Reading a minibinder's interface with a Bacillales carrier domain

The starting design is a 72-residue minibinder that lays three helices against its target, a carrier domain-containing protein from Bacillales.

Target sequence: METTIAVKERLIEEKLIGFWNEILEQETIDTDSNFFDLGGNSLLAMQFIQMVKNNLGVRLPIKVMFEQSTIKELSVLIKQLDDMQKLS

Starting binder: SNIEEVVAKLDEEEVEEQIEFAIELIIYLIKVIIKAAGDDDDEDIYRKAIRELREAIRILIILLKKLKKLNQ

Folding the sequences together gives this model.
């Protein structure tokens, strides 16, 4: 039985996979790989962060893209940041 | 991949946000470079960070030029 938090993180994962498919132009994303291992760069990272802000309402710190973040790790962080925004 | 084409599509608010992201990235990469320069085992990290720093600075310059045009 999945928790409510795990369900929300999975929904975020599905959206991030879609974002990465679009900007990296890859049909299959290895969710265990970080953005740069899949061919990302600084420009694409800045575009991704804008997509997250525009679509999910969360402002990711740029440094997380360079800290070897995976789709799963980013989804957890985005959920945490979204929760923090709602408490403000 | 062509930064000029990406930036050309941005409105003023988007340009300002991208400038903020570029500055944040530059500051982070400088910290990474300083830390990696103190540890010989981190040569790959050091080289990657310098390459990304050059690109981030180039992106920032292009964004600043775009912002100037939008304010004319």
């Amino acid at each position: 039985m999945e928790t409510t938090i795990a369900v929300k993180e999975r929904l975020i994962e599905e959206k991030l996979i879609g974002f990465w498919n679009e900007i990296l132009e890859q049909e299959t994303i290895d969710t265990d790989s970080n953005f740069f291992d899949l061919g990302g760069n600084s420009l694409l990272a800045m575009q991704f962060i804008q997509m997250v802000k525009n679509n999910l309402g969360v402002r990711l710190p740029i440094k997380v893209m360079f800290e070897q973040s995976t789709i799963k790790e980013l989804s957890v962080l985005i959920k945490q940041l979204d929760d923090m925004q709602k408490l403000s | 991949s062509n930064i000029e084409e990406v930036v050309a599509k941005l409105d003023e608010e988007e340009v300002e946000e991208q400038i903020e992201f570029a500055i944040e990235l530059i500051i982070y990469l400088i910290k990474v470079i300083i830390k990696a320069a103190g540890d010989d085992d981190d040569e790959d990290i050091y080289r990657k960070a310098i390459r990304e720093l050059r690109e981030a600075i180039r992106i920032l310059i292009i964004l600043l030029k775009k912002l100037k045009k939008l304010n004319q």

Binder helix 1 rests on target L43 and Q47. Helix 2 covers the target's hydrophobic M46, I49, I62 and F66, with polar links to Q50, K53 and R59. Helix 3 meets target F36, S42, L43 and M46. Every structure and binding effect here is computed, not measured. Each mutant is made from, and compared with, the best design so far, called the current lead.

Q: The first mutant swaps I to L at position 3 and E to D at position 24. Binder I3, in helix 1, touches target L43, while E24, in helix 2, rests on target I62 and hydrogen-bonds to its backbone. Is predicted binding better, worse or the same?

A: Worse. No reliable bound arrangement emerges. The shorter aspartate may not reach the I62 backbone, but either swap could be responsible.

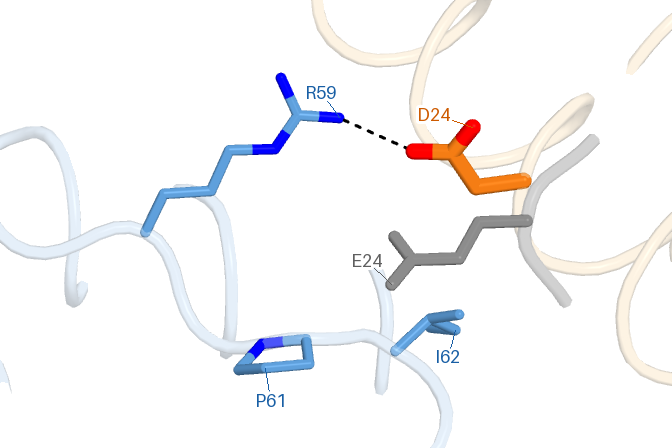
E to D at position 24 near target R59, P61 and I62, with the old side chain gray, the new one orange and target residues blue. Throughout, dashed lines are the polar contacts of just the one model drawn; the description keeps to bonds found in a majority of the models.

Q: What happens with E to R at position 24 alone, replacing the acid that bonds to target I62?

A: Binding probably deteriorates, and the binder's placement becomes uncertain. Arginine's side chain cannot accept a backbone hydrogen bond, and nearby target R59 may repel it.

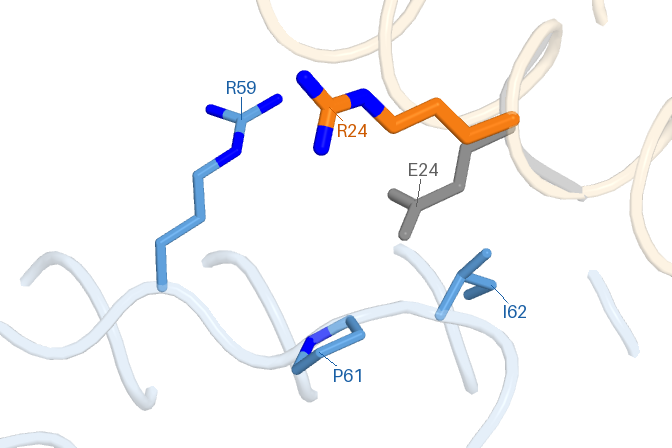
E to R at position 24, overlaid on the earlier pose, near target R59, P61 and I62.

Q: How would you describe the impact of I to E at position 3, where isoleucine leans on target L43?

A: Strongly positive, most likely, and this mutant becomes the current lead. E3 still touches L43, and binder F21 gains contact with target Q50. Glutamate may suit the start of a helix, though the contacts hardly explain so large a gain.

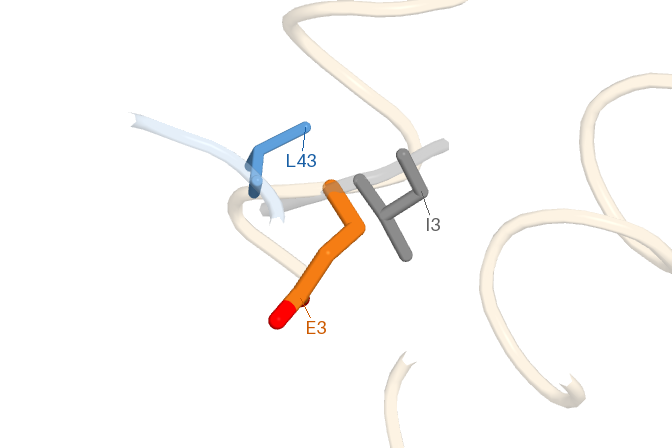
I to E at position 3 beside target L43.

Q: Binder L25, in helix 2, nestles against target S42, I62 and F66. With L to V at position 25, is predicted binding better, worse or the same?

A: Far worse, with no dependable pose. Valine is shorter and less comfortable in a helix, so it probably fills this largely hydrophobic patch poorly.

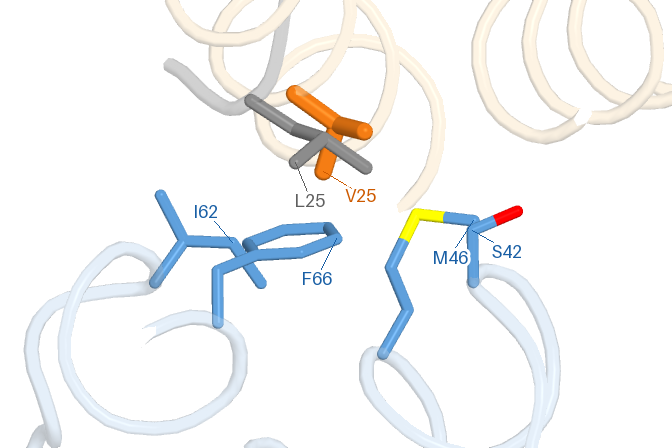
L to V at position 25 among target S42, M46, I62 and F66.

Q: What happens with L to Q at position 25, facing the same target residues?

A: Binding probably deteriorates sharply, and the complex is again ill-defined. Glutamine has the length but brings a polar amide, suggesting that this site needs both reach and hydrophobicity.

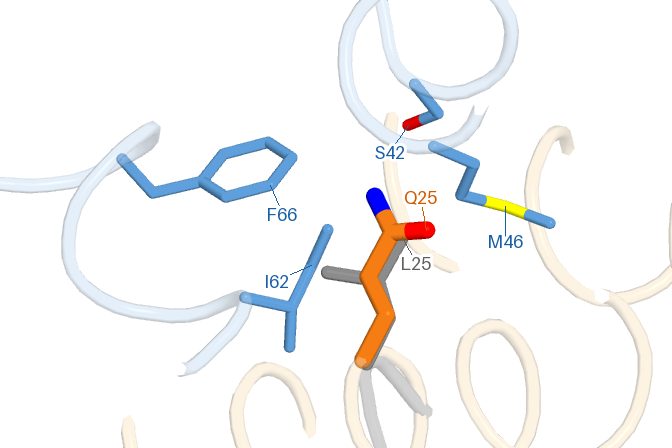
L to Q at position 25, overlaid on the earlier pose, among target S42, M46, I62 and F66.

Q: Binder E52, in helix 3, hydrogen-bonds to the side chain and backbone of target S42. What is the impact of E to Q at position 52?

A: Strongly negative, most likely. The binder cannot be placed with confidence. In this lead, S42 may depend on a charged acceptor that the neutral amide replaces poorly.

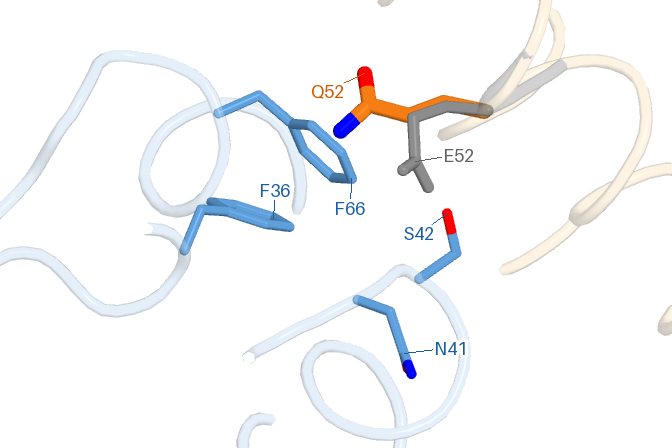
E to Q at position 52, overlaid on the earlier pose, near target F36, N41, S42 and F66.

Q: Helix 2 takes Q to D at position 18 and F to Y at position 21. Binder Q18 hydrogen-bonds to target Q50 and the M46 backbone, while F21 lies against target M46, I49, Q50 and R59. Is predicted binding better, worse or the same?

A: Far worse. D18 only grazes M46 and Q50. Y21 keeps I49 and bonds to target R59 and the L60 backbone, but binder E24 and E52 lose their bonds to the target backbone. The losses seem to outweigh the gains, with neither swap isolated.

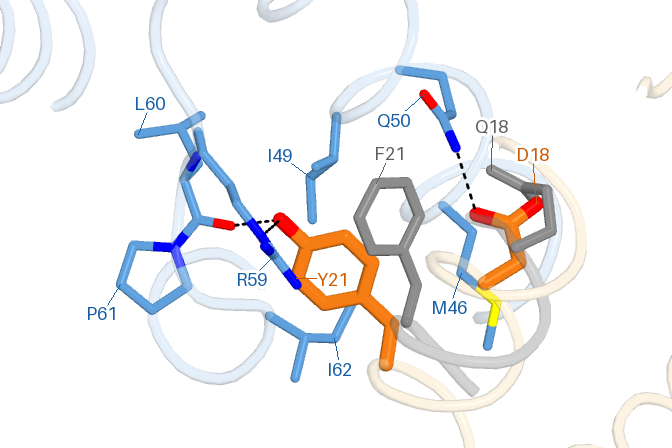
Q to D at position 18 and F to Y at position 21, near target M46, I49, Q50, R59 and L60.

Q: In the current lead, binder E24 forms a salt bridge with target R59 besides bonding to I62. What happens with E to K at position 24?

A: Binding probably deteriorates greatly, and no trustworthy pose remains. As with arginine, the likely trouble is a positive charge near R59 and no acceptor for the I62 backbone.

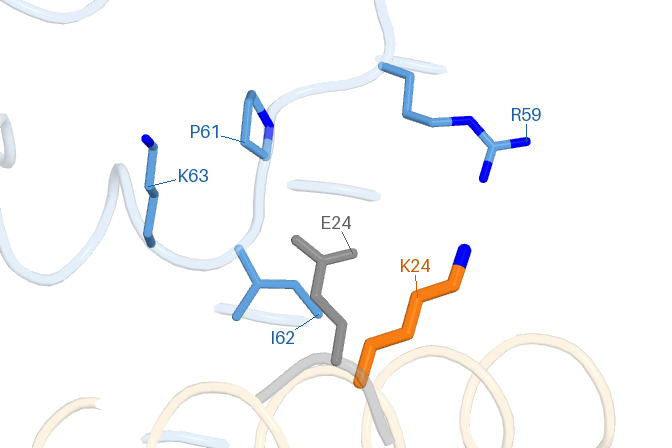
E to K at position 24 near target R59, P61, I62 and K63.

Q: What is the impact of E to W at position 24 with E to T at position 52, replacing the acids that hold target R59, I62 and S42?

A: Strongly negative, most likely. The binder sits differently, with W24 against target F36 and F66, and T52 against target G39. Removing both polar anchors may let tryptophan settle on another, aromatic patch.

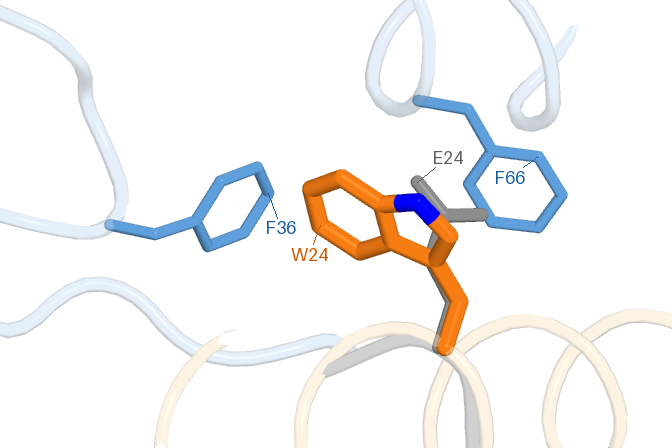
E to W at position 24, with the old binder overlaid on the new pose, near target F36 and F66.

Q: Binder N2, in helix 1, only brushes target L43. With N to W at position 2, is predicted binding better, worse or the same?

A: Worse. W2 reaches target N41 and L44, and binder E14 engages target Q50, but binder E52 loses its bond to the S42 backbone. Added contact at the edge may disturb a more valuable interaction.

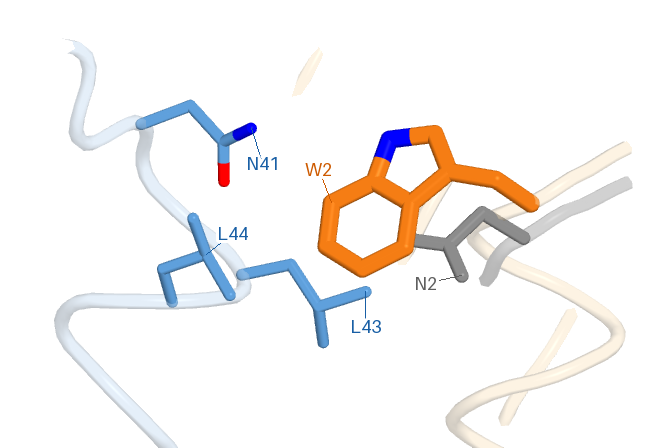
N to W at position 2 beside target N41, L43 and L44.

Q: Binder V6, in helix 1, touches target L43 and Q47, while E24 holds target R59 and I62. What happens with V to I at position 6 and E to F at position 24?

A: Binding probably deteriorates steeply, leaving the pose unresolved. Phenylalanine can make neither of glutamate's polar links, a plausible cause, although the bulkier I6 may contribute.

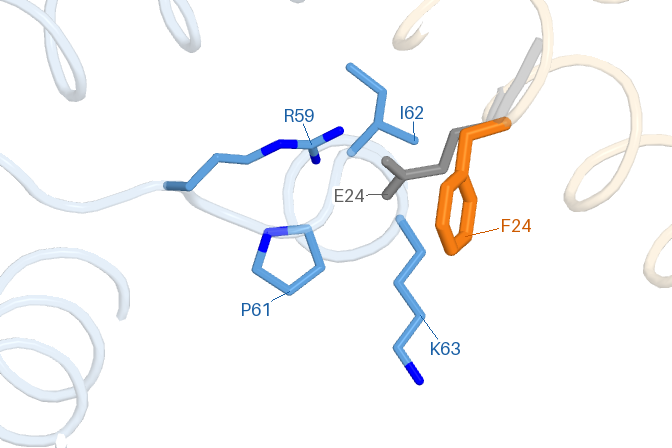
E to F at position 24, overlaid on the earlier pose, near target R59, P61, I62 and K63.

Q: Binder E55, in helix 3, has no lasting contact with the target. How would you describe the impact of E to Q at position 55?

A: Positive, most likely, and Q55 joins E3 in the current lead. It rests against target S42 and L43 and hydrogen-bonds to their backbones. A neutral amide may settle more easily than another acid beside binder E52.

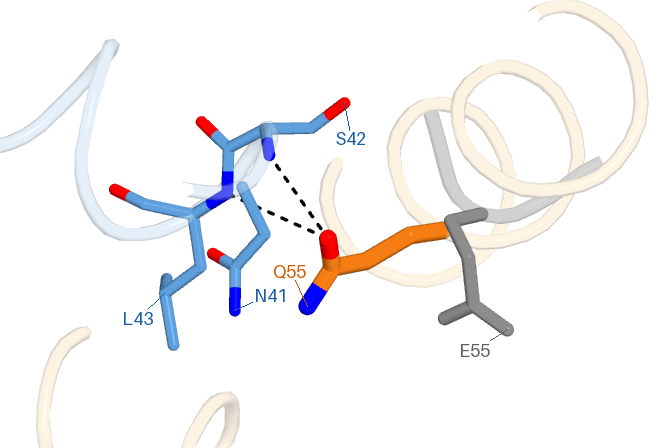
E to Q at position 55 beside target N41, S42 and L43.

Q: Binder E24 still holds target R59 and I62, and K48, in helix 3, lies on target F36. With E to N at position 24 and K to F at position 48, is predicted binding better, worse or the same?

A: Worse. F48 meets target F36 and F66, but N24 scarcely reaches I62, and binder F21 slips off target M46 and R59. Losing glutamate's reach and charge may outweigh the aromatic contact.

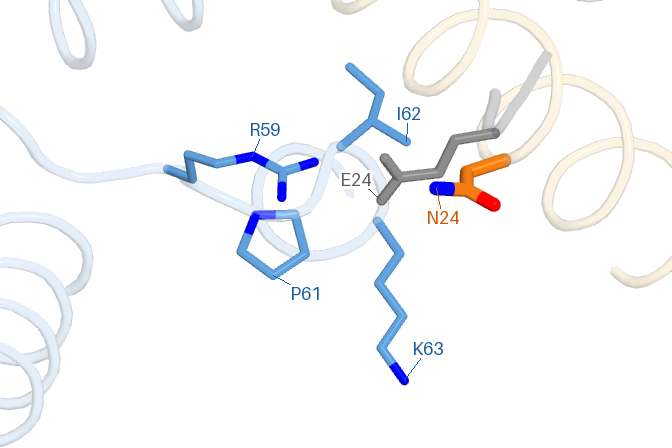
E to N at position 24 near target R59, P61, I62 and K63.

Q: What happens when K to F at position 48 comes instead with F to N at position 21? The lysine touches target F36, and the ring at 21 covers target M46, I49, Q50 and R59.

A: Binding probably improves, and both swaps enter the current lead. F48 again spans F36 and F66, while N21 only skims the target. Binder E17 stops packing against target K53, and Q18 loses its bond to target Q50. Aromatic packing may outweigh these losses, but neither swap is tested alone.

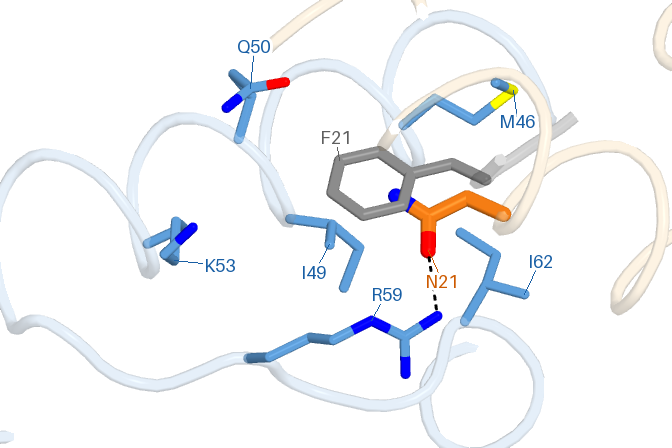
F to N at position 21 near target M46, I49, Q50, K53, R59 and I62.

Q: In helix 2, binder Y28 lies along target K63, F66 and E67, and L29 touches F66. What is the impact of Y to K at position 28 with L to M at position 29?

A: Strongly negative, most likely, with no convincing bound arrangement. Lysine removes a broad ring and may repel K63, while flexible methionine could also loosen the fit around F66.

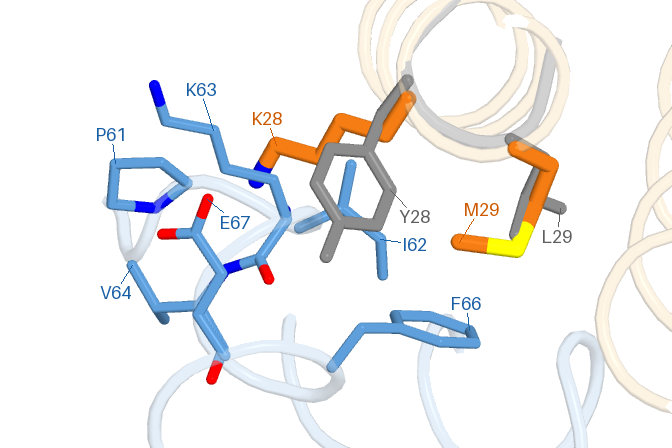
Y to K at position 28 and L to M at position 29, overlaid on the earlier pose, near target K63, F66 and E67.

Q: Binder E52 now touches target N41 and F66 as well as bonding to S42. With E to A at position 52, is predicted binding better, worse or the same?

A: About the same, so the current lead keeps E52. A52 bonds to S42 only through its own backbone, and binder Q55 loses its bond to target L43. Q55, absent when glutamine was tried at 52, may now secure S42 well enough to make the acid dispensable.

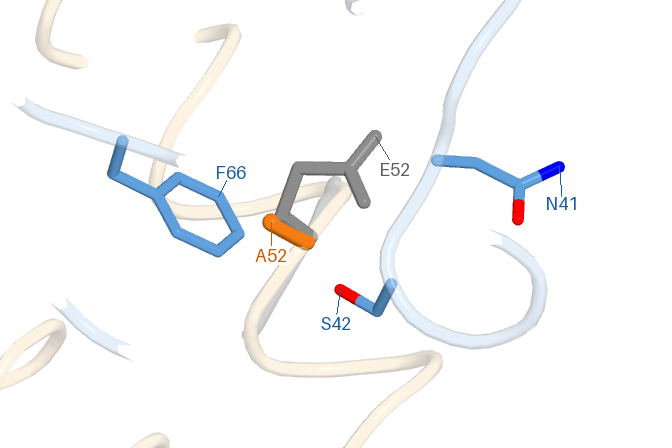
E to A at position 52 beside target N41, S42 and F66.

Q: Binder E3 touches target L43, and F48 spans target F36 and F66. What happens with E to Q at position 3 and F to Y at position 48?

A: Binding probably deteriorates. Both positions keep their partners, but binder L29 leaves F66, and E52 and Q55 lose backbone hydrogen bonding with target S42. The lost charge or the added hydroxyl might shift the fit.

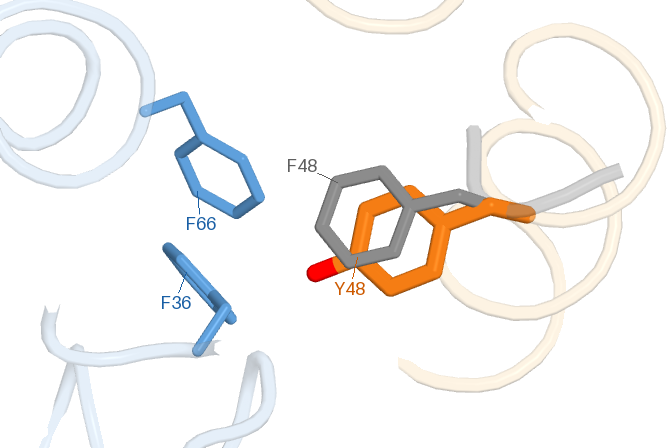
F to Y at position 48 beside target F36 and F66.

Q: Binder I59, in helix 3, presses on target L43 and M46. How would you describe the impact of I to S at position 59?

A: Negative, most likely. S59 makes no consistent contact, binder V6 leaves L43, and E52 and Q55 again lose backbone bonding with target S42. Serine is probably too small and polar for this surface.

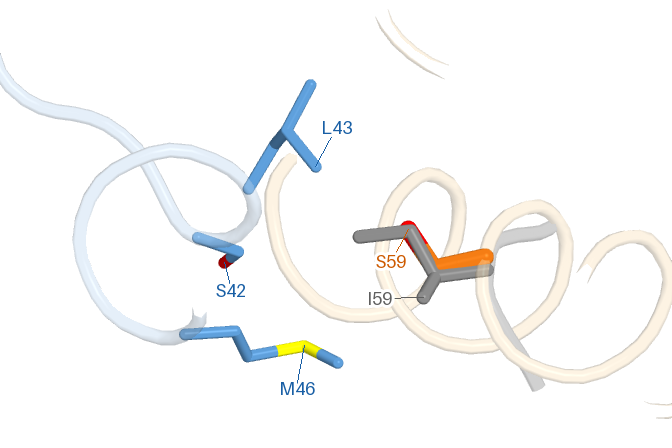
I to S at position 59 near target S42, L43 and M46.

The best design overall carries E3, N21, F48 and Q55, and is predicted to bind far better than the start, in a confidently modelled pose.

Final binder: SNEEEVVAKLDEEEVEEQIENAIELIIYLIKVIIKAAGDDDDEDIYRFAIRELRQAIRILIILLKKLKKLNQ

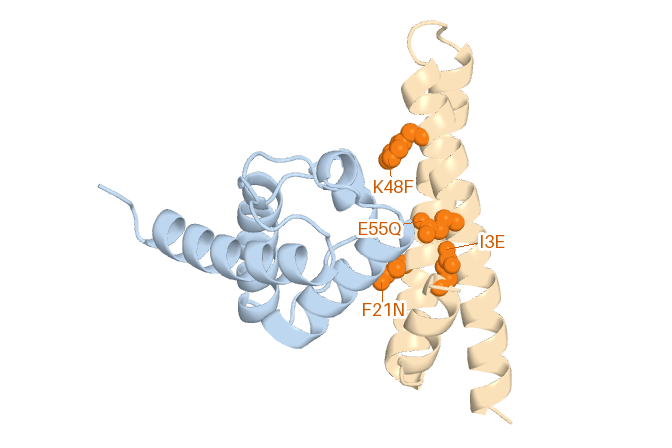
The final complex, with the target pale blue, the binder pale orange and side chains that differ from the start as orange spheres.

The predictions favor hydrophobic cover for two target patches. Around target F36, I62 and F66, the binder offers leucines at 25 and 29, tyrosine at 28 and phenylalanine at 48. Over target L43 and M46, it places V6, A22 and I59. Among polar residues, they favor glutamate at 3, glutamine at 18 for the target's M46 backbone, and glutamine at 55 for its S42 and L43 backbones. With F48 and Q55 present, position 21 needs no ring, and 52 tolerates alanine in the final design.

Glutamate remains the safest choice at 24: every mutant replacing it fares worse, although it is not among the final contacts. The predictions argue against positive charge there, a shorter or polar residue at 25, serine at 59, tryptophan at 2, and glutamine at 52 when Q55 is absent.